Substitutions in a nanobody against L-rhamnose mutarotase

The target was L-rhamnose mutarotase from Paenibacillus: MARASFVLRISPSNYESYVDRHKNVDPELLAAFGEAGLKSYSIYYYEGLLFAYMEADNLDDVFASLSNHPASHRWGDFMSDILHKWEDGNDSKRIEEVFQFTS

The starting nanobody, numbered sequentially along its chain, was: EVQVVESGGGLVQPGGSLRLSCAASGFTYDPFRDWVAWYRQAPGNQHERVAIIYTDGSTKYPDSVKGRFTISRDNAKNTGYLQMNSLKSEDTAVYYCARLRFNISFFRLDEYWGQGTQVTVSS

In silico complex, binder last:
Amino acid sequence: MARASFVLRISPSNYESYVDRHKNVDPELLAAFGEAGLKSYSIYYYEGLLFAYMEADNLDDVFASLSNHPASHRWGDFMSDILHKWEDGNDSKRIEEVFQFTS
Amino acid sequence: EVQVVESGGGLVQPGGSLRLSCAASGFTYDPFRDWVAWYRQAPGNQHERVAIIYTDGSTKYPDSVKGRFTISRDNAKNTGYLQMNSLKSEDTAVYYCARLRFNISFFRLDEYWGQGTQVTVSS
């Protein structure tokens, strides 16, 4: 099981809209997650930061599948007005796992 | 600005070898998180991917080059390589390096391309 975590920026004033948009995620996008092999995907918010966490057997396969899927593209376009880029132009930063426990 | 620069092309006889390099700069982050891919284009043809290496180190090649081409990377130098052995005249093309990075915000692969380097295989 591969894991990845990312941090993204969002204006605190856009948090409510961000939450509202996730209340009724396009069923085709959710199906695309399953088809891509994504096993878990969680997003947490704190003070203008979004922390995303993913699990899959092979994350590179997930990324390749989602990058080619029309539902993923529609979601990205839908969200494009409220996410900020980091100062280096990247939209997210992949962050390191420093501890993991599985019972 | 992200920059990708290929080098190592040239003229070589059939059966010969070349090693291409793909140096990248301007990324603010961990270079081993990019996929590195090599494409080639002969006049009148579309781009053909000839090698890709993923973040876990796994690789894929089309049958036309499998067993002859080997992709690798040196993460400390932020550089990818394509070792081309047993070259044939049909390998003559401009070779392009691409660095591919998953954009989680938009679920897309961002593509960063070099200018290309010419490989000519002729007797």
């Amino acid at each position: 099981m591969a894991r990845a975590s990312f941090v993204l920026r969002i204006s605190p004033s856009n948090y409510e809209s961000y939450v509202d948009r996730h209340k009724n995620v396009d069923p085709e996008l959710l199906a695309a997650f399953g088809e891509a092999g994504l096993k878990s995907y969680s997003i947490y918010y704190y003070e203008g930061l979004l922390f995303a966490y993913m699990e899959a057997d092979n994350l590179d396969d997930v990324f390749a599948s989602l990058s080619n899927h029309p539902a993923s593209h529609r979601w990205g376009d839908f969200m494009s007005d409220i996410l900020h880029k980091w100062e280096d132009g990247n939209d997210s930063k992949r962050i390191e796992e420093v501890f993991q426990f599985t019972s | 600005e992200v920059q990708v620069v290929e080098s190592g092309g040239g003229l070589v006889q059939p059966g010969g070898s070349l090693r291409l390099s793909c140096a990248a700069s301007g990324f603010t982050y961990d270079p081993f998180r990019d996929w590195v891919a090599w494409y080639r284009q002969a006049p009148g043809n579309q781009h053909e991917r000839v090698a890709i290496i993923y973040t876990d180190g796994s690789t894929k090649y089309p049958d036309s080059v499998k067993g002859r081409f080997t992709i690798s990377r040196d993460n400390a130098k932020n550089t990818g390589y394509l070792q081309m052995n047993s070259l044939k005249s049909e390998d003559t093309a401009v070779y392009y390096c691409a660095r591919l990075r998953f954009n989680i915000s938009f679920f897309r692969l961002d593509e960063y391309w070099g200018q290309g380097t010419q490989v000519t295989v002729s007797s």

All structures and binding effects described here were computed, and only experiments could confirm them.

The first round made I104L in the binder's CDR3, and computed binding went up. Both side chains lay against target strand residues F6 and M54, but with leucine a backbone hydrogen bond to target D91 formed at position 104, while binder S105 lost its bonds to that aspartate. Leucine may have seated the loop better on this hydrophobic patch, and it was carried forward.

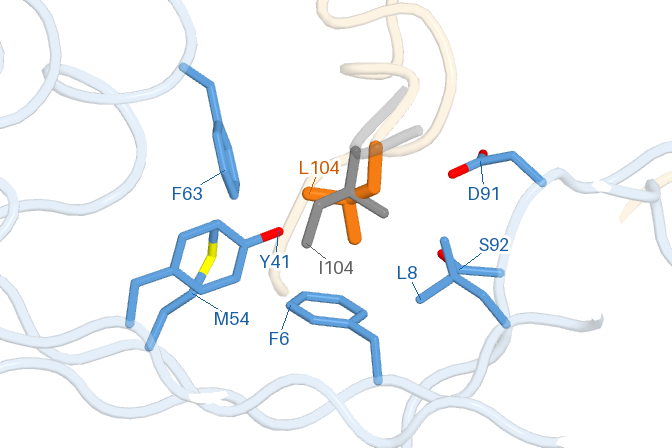
I104L is shown near target F6, M54 and D91, with the old side chain gray, the new one orange and target residues blue. Here and below, any dashes link polar atoms that lie close in one sampled model; a bond that most other predictions lack is treated as absent in the text.

R101Q, also in CDR3, had a strongly negative predicted effect relative to the best design so far. The arginine had hydrogen bonded to N90 in a target loop, which the shorter glutamine scarcely reached. Binder R33 picked up a bond to N90, but apparently could not make up for the lost reach or charge.

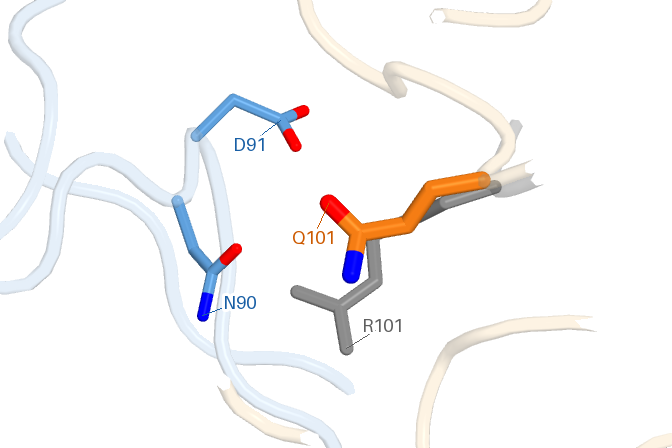
R101Q is shown beside target N90 and D91.

With N103D in CDR3, computed binding went down. The asparagine had rested against target D91, and aspartate kept that contact while bringing like charges together. The repulsion probably outweighed the new salt bridges from binder D103 and D110 to target K85.

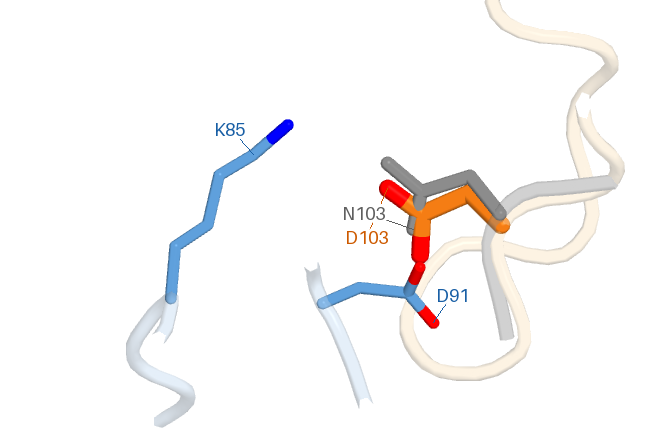
N103D is drawn with target K85 and D91.

The CDR3 substitution F106S was predicted to be beneficial. Phenylalanine had leaned on target S80, whereas serine only grazed target S72, H73 and G76. No substantial contact was gained, so the contacts did not explain the improvement, although the ring was evidently dispensable. F106S joined I104L in the best design so far.

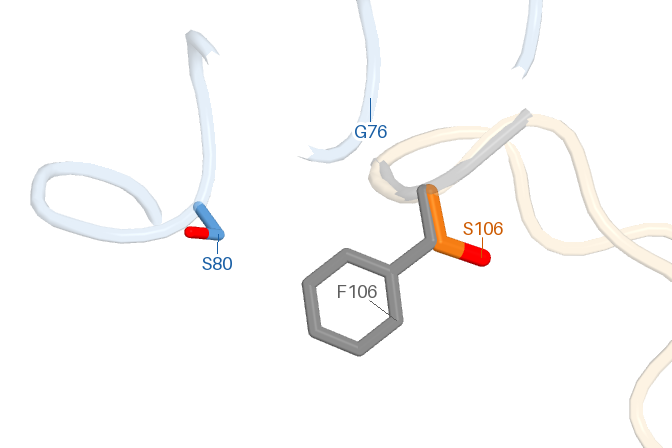
F106S is shown near target G76 and S80.

The next round tried L104V, which left computed binding about level. Valine kept target F6 and touched L8, but gave up M54 and the backbone hydrogen bond to target D91. That bond alone was therefore unlikely to explain leucine's advantage over isoleucine, and the patch seemed to accept more than one aliphatic shape. Leucine stayed.

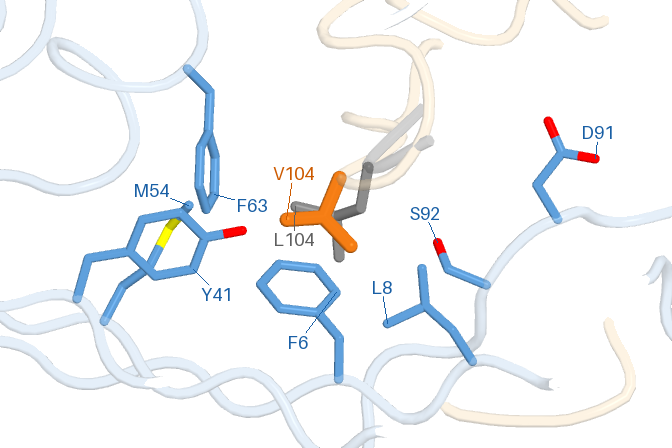
L104V is shown among target F6, L8, M54 and D91.

S105M in CDR3 was predicted to be neutral. Serine had made only glancing contact, while methionine stretched along target L83, H84, K85 and D91. Binder L104 meanwhile came away from target M54, which may have cancelled any benefit from the added surface. Serine was retained.

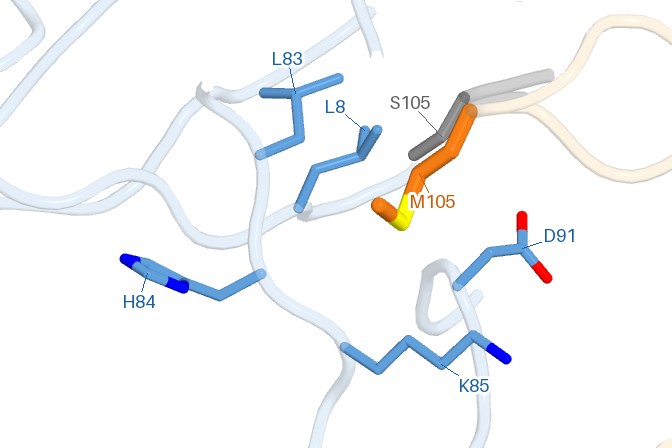
S105M is drawn with target L83, H84, K85 and D91.

In CDR2, Y54F made essentially no difference to computed binding. Either ring sat against D60 on a target helix, suggesting that the tyrosine hydroxyl contributed little. The substitution was not taken forward.

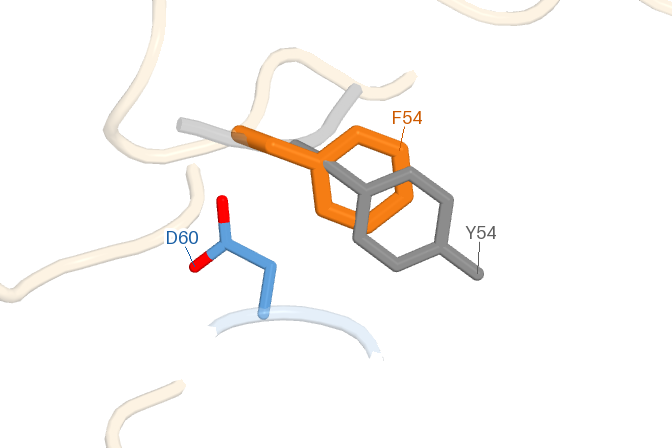
Y54F is shown beside target D60.

Back in CDR3, the predicted effect of F107W was negligible. Phenylalanine had nestled among target helix residues L29, F33, S72 and W75. Tryptophan left L29, added target Y41, L66 and G76, and made a backbone hydrogen bond to S72, while binder L104 lost target M54. This largely hydrophobic site seemed to have room for the bigger ring without rewarding it, and phenylalanine remained.

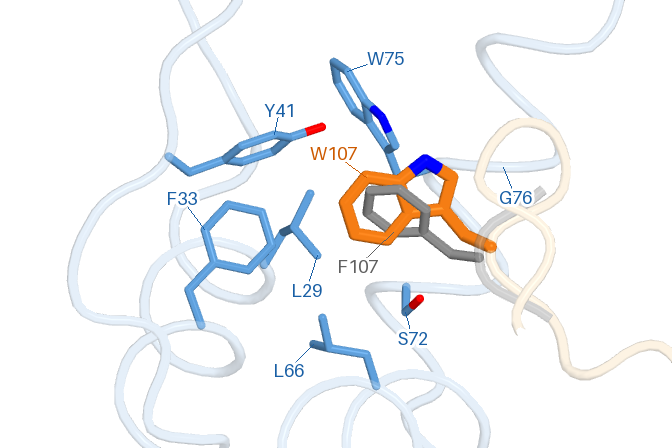
F107W is shown among target L29, F33, Y41, L66, S72 and W75.

Computed binding fell with F102M in CDR3. The phenylalanine had covered F63, L66 and S67 along a target helix, and methionine kept F63 but exchanged the others for target D60. A flexible chain was probably a poorer match for that face than a flat ring, despite some new contacts elsewhere in the loop.

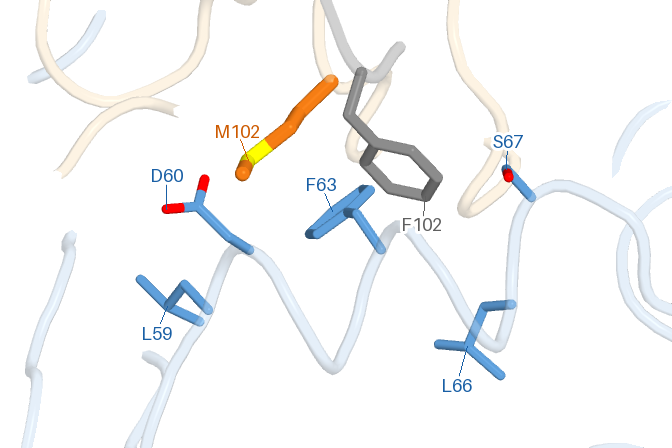
F102M is drawn with target D60, F63, L66 and S67.

F102W, at the same position, was predicted to be deleterious. Tryptophan touched target F6 and F63 but, like methionine, lost L66 and S67. Aromatic character alone thus seemed insufficient, and both variants pointed to a preference for the particular size and shape of phenylalanine.

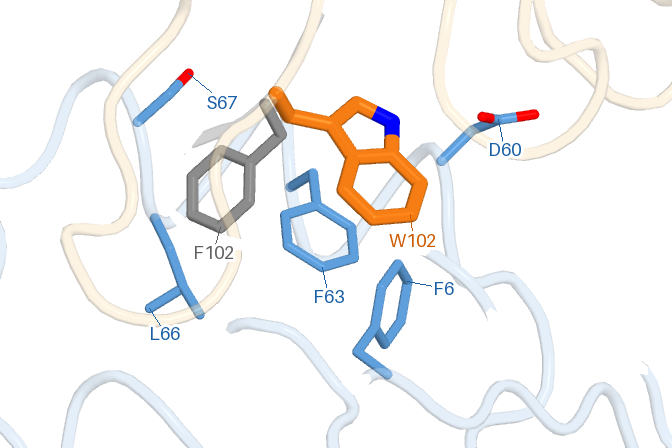
F102W is shown near target F6, F63, L66 and S67.

N103Y sent computed binding sharply down. Tyrosine still lay against target D91, as asparagine had, but binder F102 lost target L66 and binder F107 lost target L29. The bulky ring may have disturbed the way neighboring CDR3 residues met their hydrophobic partners.

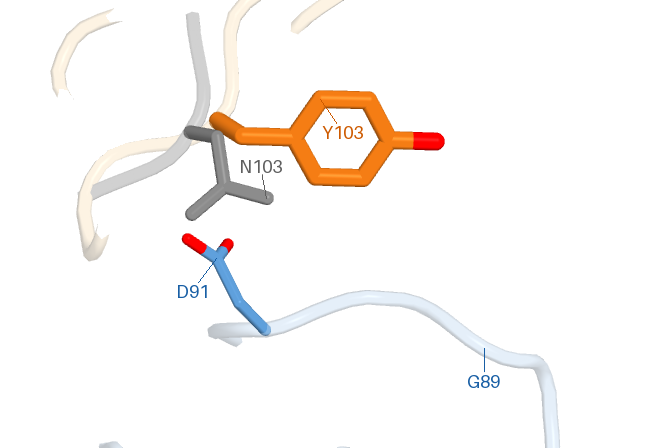
N103Y is shown beside target G89 and D91.

For L104Y, the predicted effect was strongly negative. Leucine had fitted against target F6 and M54, but the tyrosine variant could not be placed reliably on the target, leaving no new contacts to interpret. A plausible reading was that a large ring with a polar tip did not fit a site that accommodated smaller aliphatic residues.

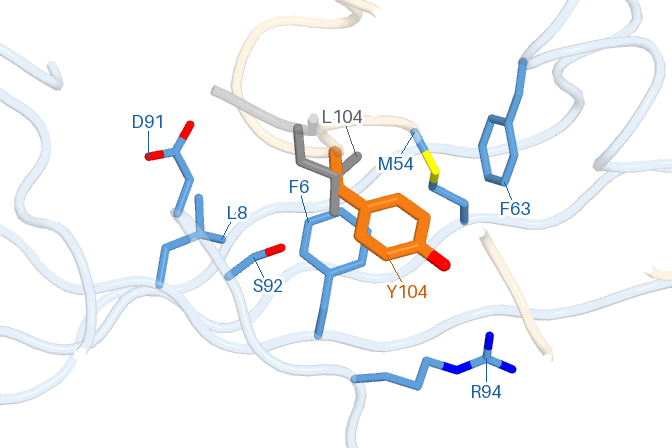
L104Y is drawn with target F6, L8, M54 and F63.

The following round made F32I in CDR1, and computed binding rose. Phenylalanine had contacted only target R94, while isoleucine kept that contact and also reached target strand residues A4 and F6. The compact, branched side chain probably settled closer to the strand, extending the hydrophobic coverage provided by binder L104. The best design so far now carried F32I+I104L+F106S.

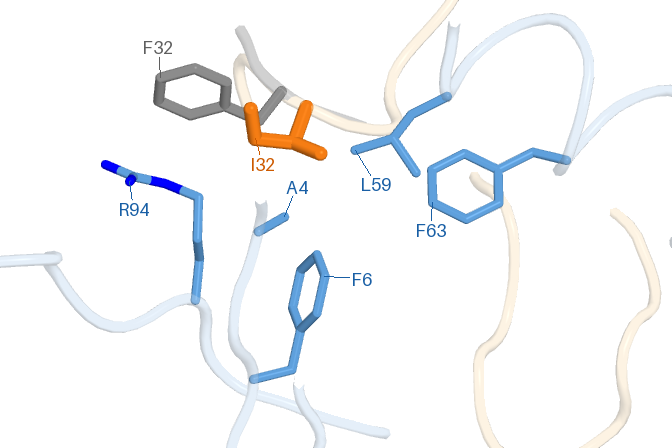
F32I is shown near target A4, F6 and R94.

R108D in CDR3 was predicted to be highly deleterious. Arginine had lain along target H73 and formed a salt bridge with D77 on the same helix. The variant gave no trustworthy bound arrangement, but reversing the charge would be expected to turn that attraction into repulsion.

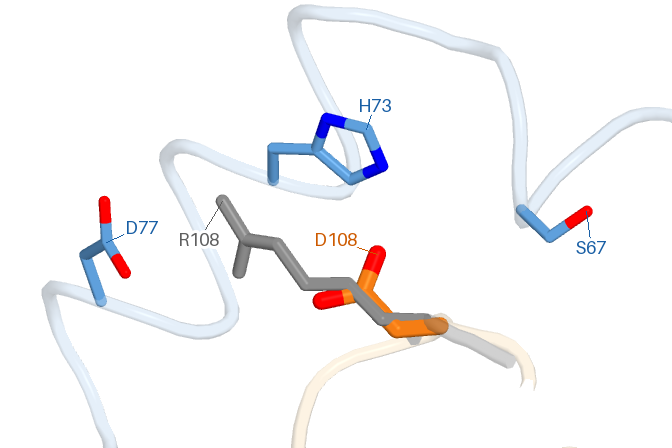
R108D is shown with target S67, H73 and D77.

S105R had a negative predicted effect. Where serine had hardly engaged the target, arginine hydrogen bonded to the backbone of target S80 and L83, but also brought its positive charge close to target K85. Binder L104 lost target M54 as well. Since methionine had caused that same loss at no net cost, charge repulsion was the likelier explanation.

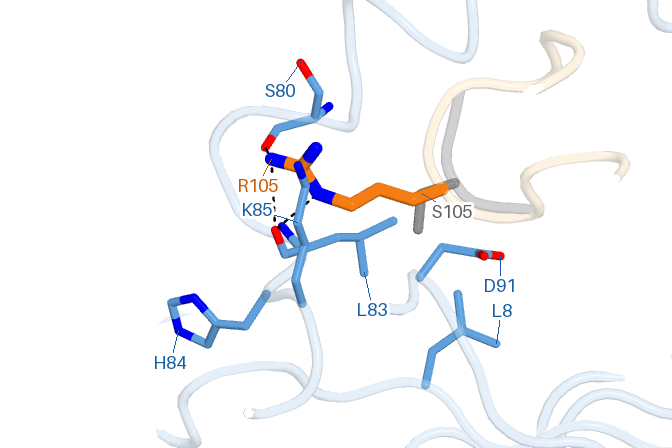
S105R is drawn with target S80, L83 and K85.

Computed binding dropped steeply with N103W. Tryptophan kept asparagine's contact with target D91 and added N90, but in CDR1, binder I32 lost target F6 and R94, and binder R33 lost target F63. As with tyrosine, bulk at this position appeared to be paid for elsewhere in the interface.

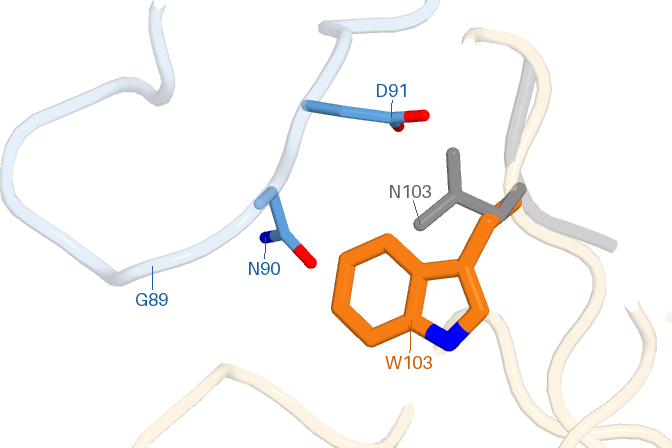
N103W is shown near target G89, N90 and D91.

W35V in CDR1 was predicted to be severely deleterious. Tryptophan had hydrogen bonded to target D60 and spread across D60, F63 and A64, whereas valine merely brushed D60. The nanobody shifted on the target, and binder I32 and R33 lost contacts too. This suggested that the indole, offering both a broad surface and a hydrogen bond donor, anchored CDR1 against the helix.

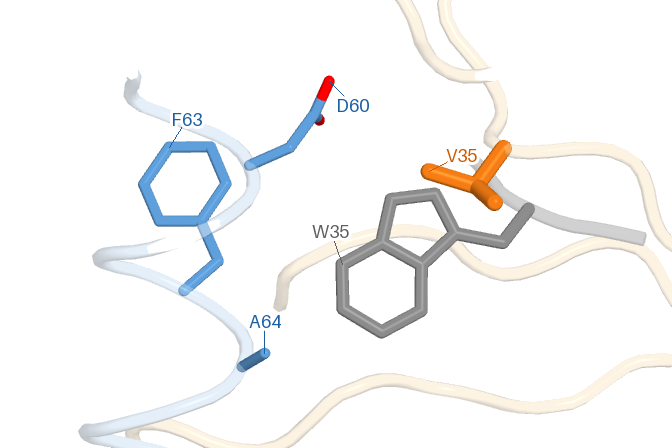
W35V is shown beside target D60, F63 and A64.

The best design overall was F32I+I104L+F106S, with computed binding far above that of the start: EVQVVESGGGLVQPGGSLRLSCAASGFTYDPIRDWVAWYRQAPGNQHERVAIIYTDGSTKYPDSVKGRFTISRDNAKNTGYLQMNSLKSEDTAVYYCARLRFNLSSFRLDEYWGQGTQVTVSS

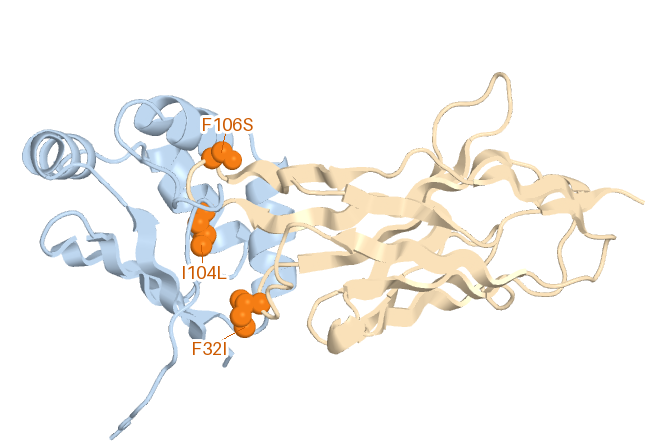
The whole final complex is shown with the target pale blue, the binder pale orange and the side chains that differ from the start as orange spheres.

Taken together, the predictions favored hydrophobic side chains closely matched to their sites. The target's strand surface around A4, F6 and M54 suited aliphatic binder residues, with isoleucine at 32 and leucine or valine at 104. The target helices suited aromatic ones: binder W35 over target D60, F63 and A64, binder F102 along target F63, L66 and S67, and phenylalanine or tryptophan at binder 107 against target F33 and W75.

Around that core, the predictions favored binder R101 near target N90, the small, neutral binder N103 beside target D91, and binder R108 paired with target D77. Serine was preferred to phenylalanine at binder 106, while position 105 accepted serine or methionine and position 54 tyrosine or phenylalanine. They argued against large rings at binder 103 or 104, methionine or tryptophan at 102, a small residue at 35, and new like charges beside target D77, K85 or D91. Added contacts alone were a poor guide to computed binding, especially when they came at the expense of the hydrophobic fit elsewhere.